Client: The target is a bacterial toxin, and the site mixes exposed aromatic rings with many acidic side chains. How does a binder cover the greasy parts without stranding those charges away from water?

The target sequence is: MPIIRTRPLAFDDLAEIWSYIAEDSLNRADTFIDSIDRKFHELARSPHIGRSRNELLQGLCSFPVGRYIIFYLIIPGGIEVVRVLHASRDIDEQLNPQE

The starting minibinder is: MKPFALAAEVKKRTKNNEKPIKIGFAFGMLKREAEGPDSEDDIDDDLNFLRENATDEELEKFKSYLEDPEALEFFEKIVKKLQ

The predicted pose of the binder on its target:
């Protein structure tokens, strides 16, 4: 089985996304988490299908799911998920917070 | 019980307290993994999140939000695994 590591901030991102969607529909929130998790497994098997984002962080890759973007690093045997952010957010600020 | 039922129950009760919702989300991820073909490594990561990010006091406070007996039973099952 491929390795999927999730950083604490990425876990927080997922919880926030679930909570936000759940305000509208619990089923849609659950389904979205399922789709994200399936994409994590796909990326862990084929990490190079994502877009290189070295301008944001050395070695960083990204892949979109719906209106969100998965940010991850390639590690031996899989991936490490760094963040999961809405595409409309200021990505530089979210990955490199001021203060 | 659906995987995120614990988080949903807590969300109804905790308008301004994000920590119980995050704890409920972690339980939901664990429930999903227990029902799916996921590896023990995935389960261990989610257990470790709870170990590193939820104190015994926070877990007891989270437990106080649960009214559904099935939710309480699942909570106790996971808490045993945290030890």

Consultant: We can compare candidates, each made by mutating the best design so far and judged against it. None has been made or tested, so structures and outcomes alike are predictions.

Client: Take R32Y with S39D. Binder R32 forms salt bridges with target D34 and D37, and S39 rests against target M1. What is the impact on binding strength?

Consultant: Predicted strength falls sharply, and no reliable pose emerges. Removing a positive charge and adding a negative one may suit this acidic target poorly, though neither mutation is isolated.

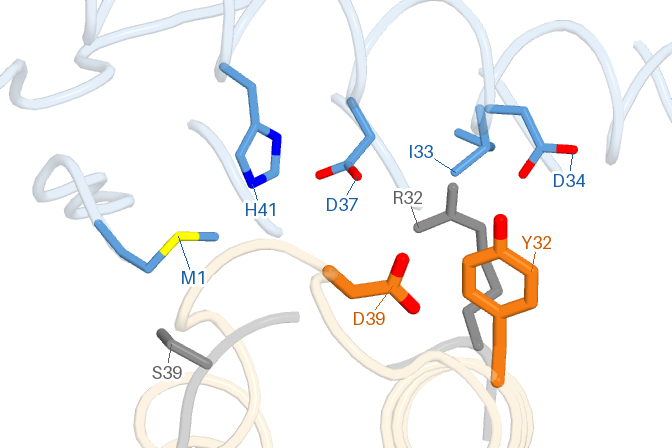
R32Y and S39D on the earlier pose near target M1, D34 and D37, with old side chains gray, new ones orange and target residues blue. Only one of the repeated predictions is pictured each time, with dashes for its possible hydrogen bonds; only those that persist from model to model count as bonds in the text.

Client: Is the binder improved by G36R, D42S and D46L? G36 has no stable partner, D42 grazes target I4 and H41, and D46 grazes target F11.

Consultant: It appears so in the predictions, and all three carry forward. Binder R36 pairs with target D37, L46 lies against target F11, and S42 still grazes target I4. Shedding negative charge and offering the ring a hydrocarbon neighbour plausibly help, but the credit belongs to the set.

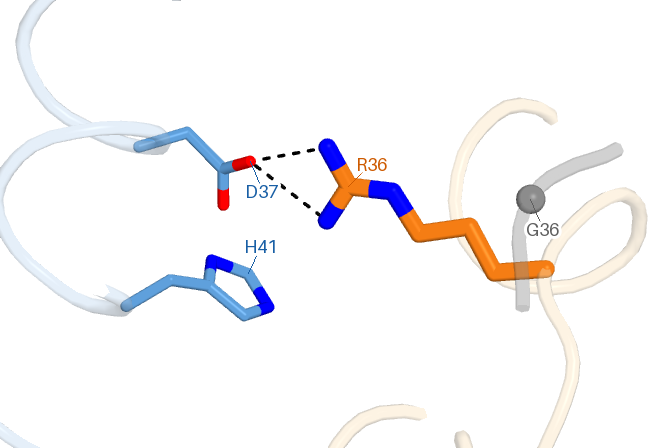
G36R near target D37 and H41, with the old binder laid onto the new pose.

Client: Is complex formation favoured by K22Y, F25W and D38N? Binder K22 pairs with target D12, F25 nestles among target L14, A15, W18 and I33, and D38 touches target M1.

Consultant: It is predicted to be strongly disfavoured, with no dependable pose. Tryptophan may be too bulky for that hydrophobic patch, and tyrosine cannot replace lysine's charge.

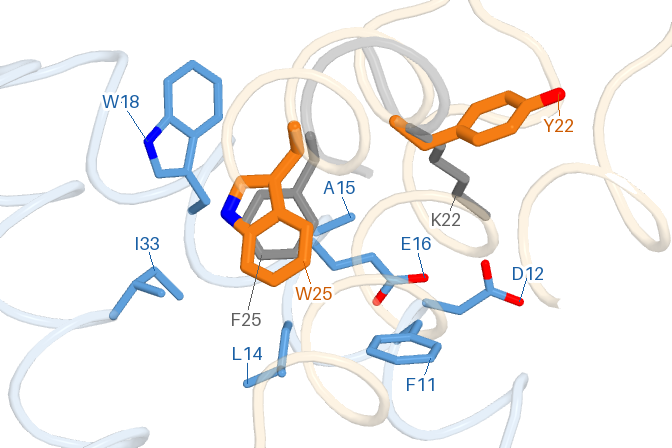
F25W and K22Y on the earlier pose, near target D12, L14, W18 and I33.

Client: Does F49Y leave affinity intact? F49, on the binder's third helix, lies against target P8 and F11.

Consultant: Predicted affinity actually increases greatly, so Y49 stays. Its ring keeps both contacts, and it now touches and hydrogen bonds to target D12. Tyrosine probably suits this spot because a nonpolar surface borders a carboxylate that can accept a bond from its hydroxyl.

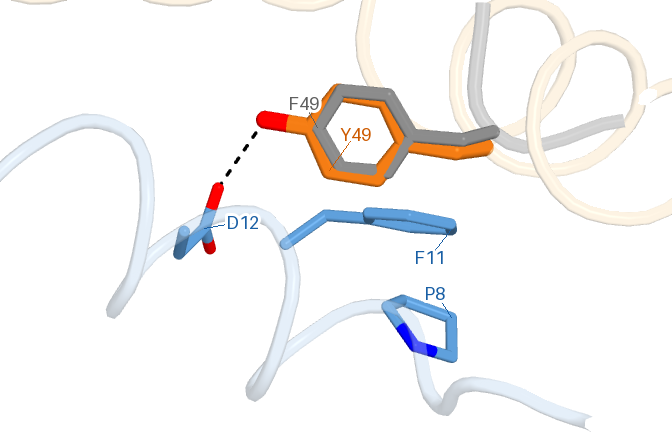
F49Y beside target P8, F11 and D12.

Client: What does D45Y do to binding strength? D45, on the same helix, forms a salt bridge with target R5, hydrogen bonds to the backbone of target T6 and touches target F11.

Consultant: Computed strength decreases steeply, and the binder cannot be placed with confidence. The small carboxylate probably provides a polar anchor that a large neutral ring cannot.

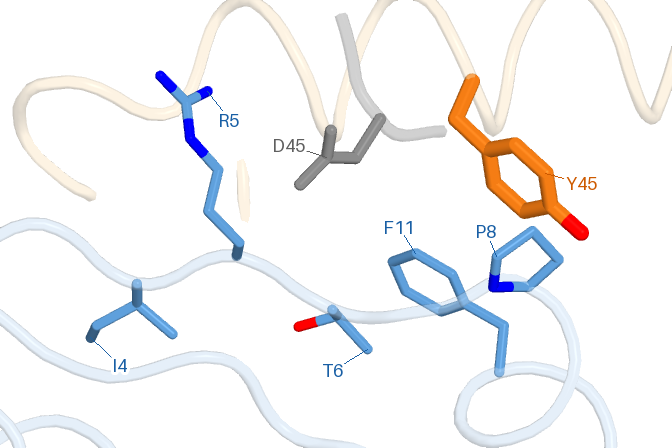
D45Y beside target R5, T6 and F11.

Client: Do F4L and K22H improve the binder? Its loop residue F4 covers target W18, D30 and I33, while K22 now pairs with target D12 and E16.

Consultant: It appears not; modelled binding is far worse, and the pose is uncertain. Leucine offers less flat surface, and histidine is shorter than lysine and mostly neutral, so either could be responsible.

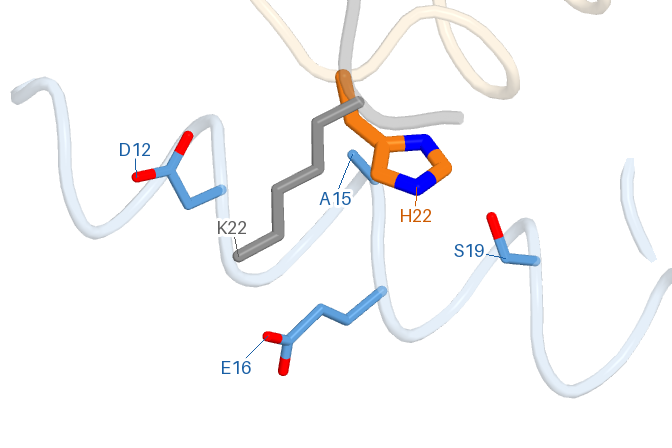
K22H beside target D12, A15 and E16.

Client: Does Y49K favour or disfavour the complex? The tyrosine contacts target P8, F11 and D12.

Consultant: It heavily disfavours the predicted complex. K49 finds no lasting partner, the pose shifts, and binder A8 leaves target W18. A positive charge near target D12 seems a poor substitute for the ring's packing.

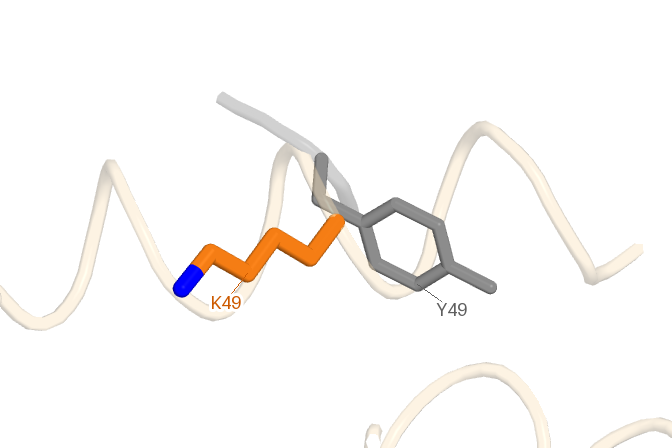
Y49K, with the old binder laid onto the new pose.

Client: Is affinity preserved with F4S and E18D? Binder F4 sits on the patch around target W18, and E18 lies near the like charge of target E16.

Consultant: No, expected affinity drops a long way. Neither new residue holds a contact. Any relief from repulsion is probably outweighed by uncovering the hydrophobic patch.

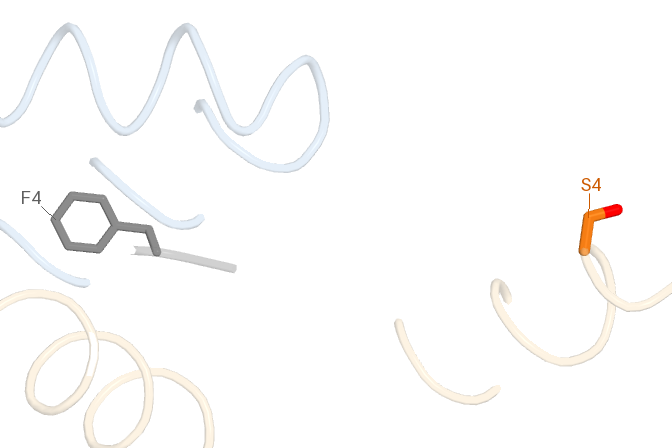
F4S, with the old binder laid onto the new pose.

Client: How do F4M, A7S and R32M affect binding strength? Binder F4 and A7 both touch target W18, and R32 bridges target D34 and D37.

Consultant: Predicted strength decreases greatly, and the pose moves. S7 still meets target W18 and M32 meets target D37 without the salt bridges, but M4 only brushes target W18 and D30. A flexible chain may replace the ring poorly, though the other mutations could contribute.

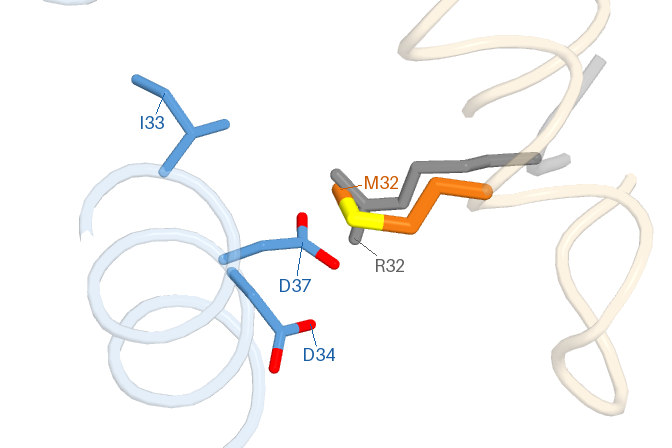
R32M beside target I33, D34 and D37.

Client: Is the design better with F25L, R36N and Y49T? Binder F25 occupies the patch by target L14, R36 pairs with target D37, and Y49 covers target P8 and F11.

Consultant: Apparently not; computed binding is much worse, with no trustworthy pose. Two rings and a charge disappear together, probably costing both packing and attraction.

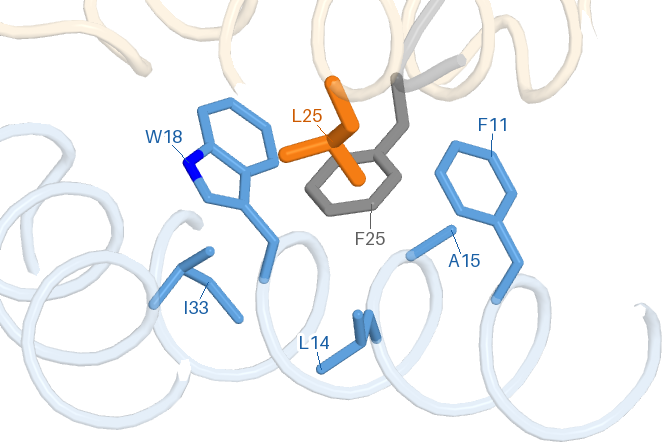
F25L among target L14, A15, W18 and I33.

Client: Is complex formation favoured by D45M? The aspartate holds target R5 and the target's T6 backbone.

Consultant: It is disfavoured in the prediction. M45 only skims target T6, and binder Y49 loses its packing against target D12. Methionine cannot reproduce the polar bonds, although its flexibility may explain why it costs less than tyrosine.

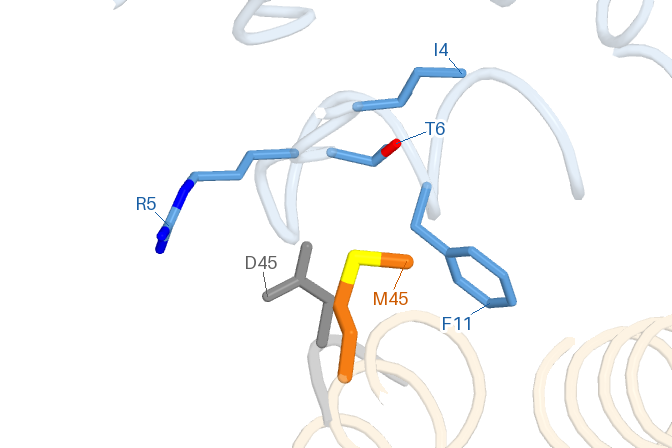
D45M beside target R5, T6 and F11.

Client: Do A8F, R32K and Y49K leave affinity intact? Binder A8 touches target W18 and L26, R32 bridges target D34 and D37, and Y49 meets target P8, F11 and D12.

Consultant: No, modelled affinity drops sharply. F8 keeps alanine's partners, but K32 pairs only with target D34, and K49 touches only target F11. Y49K is a likely cause, since it is also damaging alone.

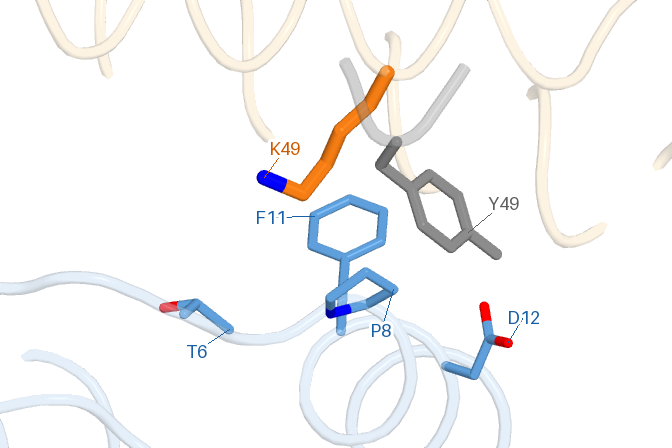
Y49K beside target P8, F11 and D12.

Client: What is the impact of K22N, F25S and D45W? Binder K22 pairs with target D12 and E16, F25 lies against target L14 and W18, and D45 pairs with target R5.

Consultant: Predicted binding weakens drastically, leaving no credible pose. Losing salt bridges in two places along with a hydrophobic ring is presumably too much.

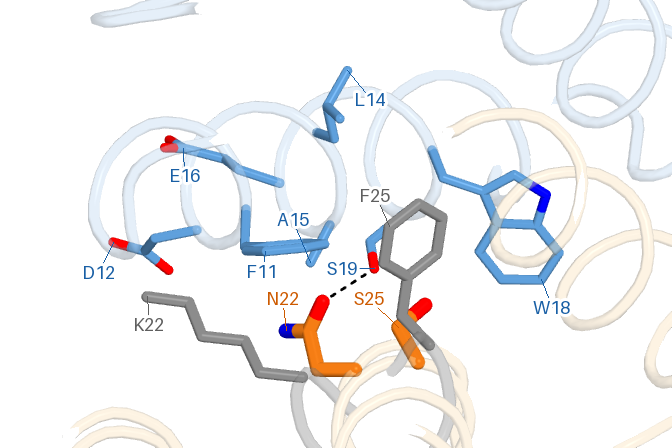
F25S and K22N near target D12, L14, E16 and W18.

Client: Is the binder improved by R32N, D45I and Y49K? The old residues engage the target at D34 and D37, at R5 and T6, and at P8, F11 and D12, respectively.

Consultant: It appears not; expected binding worsens greatly. N32 hardly reaches the two acids, I45 has no stable contact, and K49 keeps only target F11. That fits the losses from single mutations at binder positions 45 and 49.

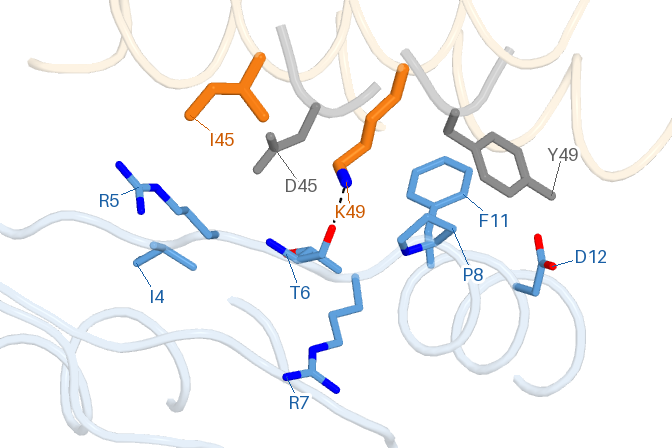
Y49K and D45I near target R5, T6, P8 and F11.

Client: Do R32L and D41E favour or disfavour the complex? Binder R32 bridges target D34 and D37, and D41 leans on target R5.

Consultant: They favour it in the prediction, and both are kept. L32 lies against the same acids, while the longer E41 reaches target I3 as well as R5. Binder R36 now bridges both target D34 and D37, and binder E33 hydrogen bonds to target H41. R36 may therefore make the charge at 32 dispensable, though neither mutation can be credited alone.

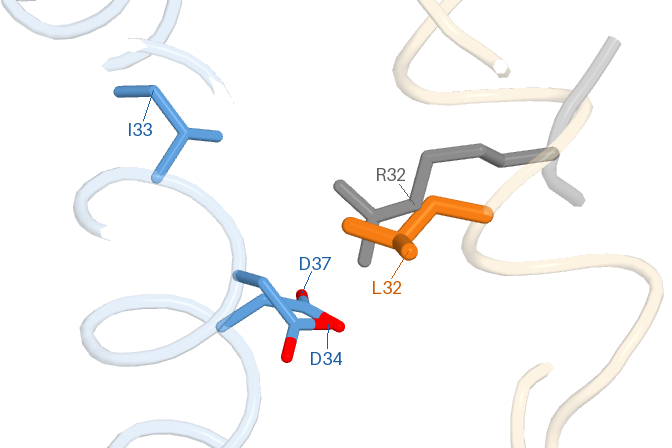
R32L beside target I33, D34 and D37.

Client: Is affinity intact after F4S, K11R and F25N? Binder F4 and F25 share target W18 and I33, while K11 hydrogen bonds to target S19 and pairs with target E23.

Consultant: No, computed affinity plunges, and the pose is unresolved. Replacing both rings with small polar groups probably explains it, so this says little about arginine at 11.

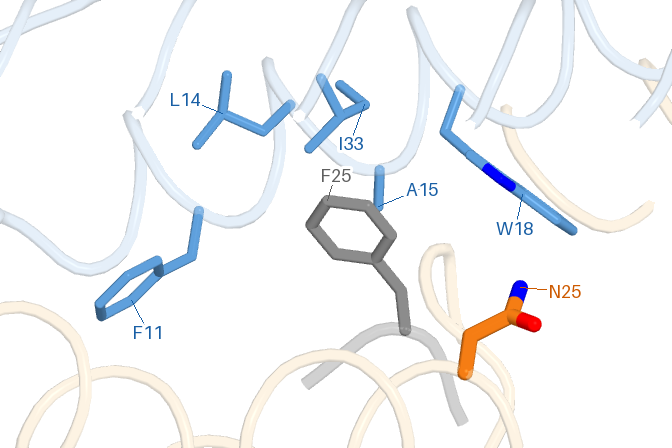
F25N on the earlier pose, near target L14, A15, W18 and I33.

Client: How does binding strength respond to N16S, R36K and E41D? Binder N16 hydrogen bonds to target E23, R36 bridges target D34 and D37, and E41 touches target I3 and R5.

Consultant: It is predicted to decrease. S16 loses its partner, K36 pairs only with target D37, and D41 touches only target R5. Each replacement has less reach, which may account for the loss.

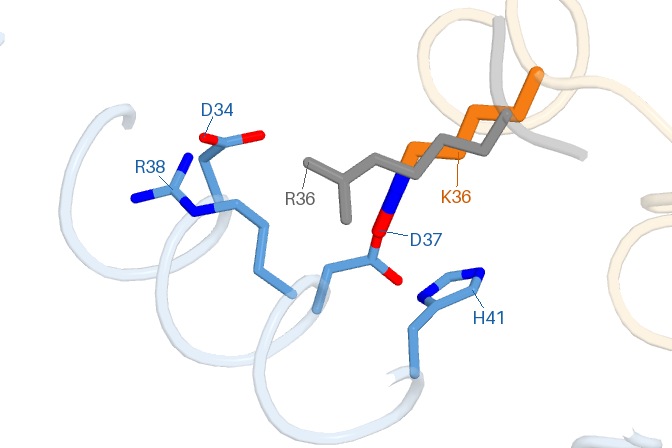
R36K beside target D34, D37, R38 and H41.

Client: Which design comes out best overall?

Consultant: The one carrying R32L, G36R, D41E, D42S, D46L and F49Y. It has a confidently modelled interface and is predicted to bind far better than the start.

Its sequence is: MKPFALAAEVKKRTKNNEKPIKIGFAFGMLKLEAERPDSEESIDDLLNYLRENATDEELEKFKSYLEDPEALEFFEKIVKKLQ

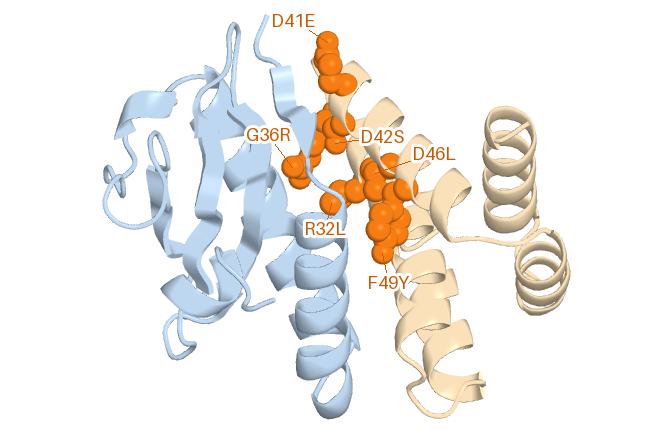
The whole final complex, with the target pale blue, the binder pale orange and side chains that differ from the start as orange spheres.

Client: So what does this target want from a binder?

Consultant: The clearest predicted preferences come from single mutations: tyrosine at binder position 49, covering target P8 and F11 while bonding to D12, and aspartate at 45, holding target R5 and the T6 backbone.

Combined mutations suggest phenylalanines at binder positions 4 and 25 around target W18 and I33, lysine at 22 for target D12, and arginine at 36 for target D34 and D37. With that arginine present, the predictions favour leucine at 32 together with glutamate at 41. Leucine at 46 covers target F11, alongside serine at 42, whose backbone bonds to that of target I4.

The predictions argue against shrinking or enlarging those phenylalanines, putting hydrophobic bulk at 45, or trading the ring at 49 for lysine, however acidic the target looks.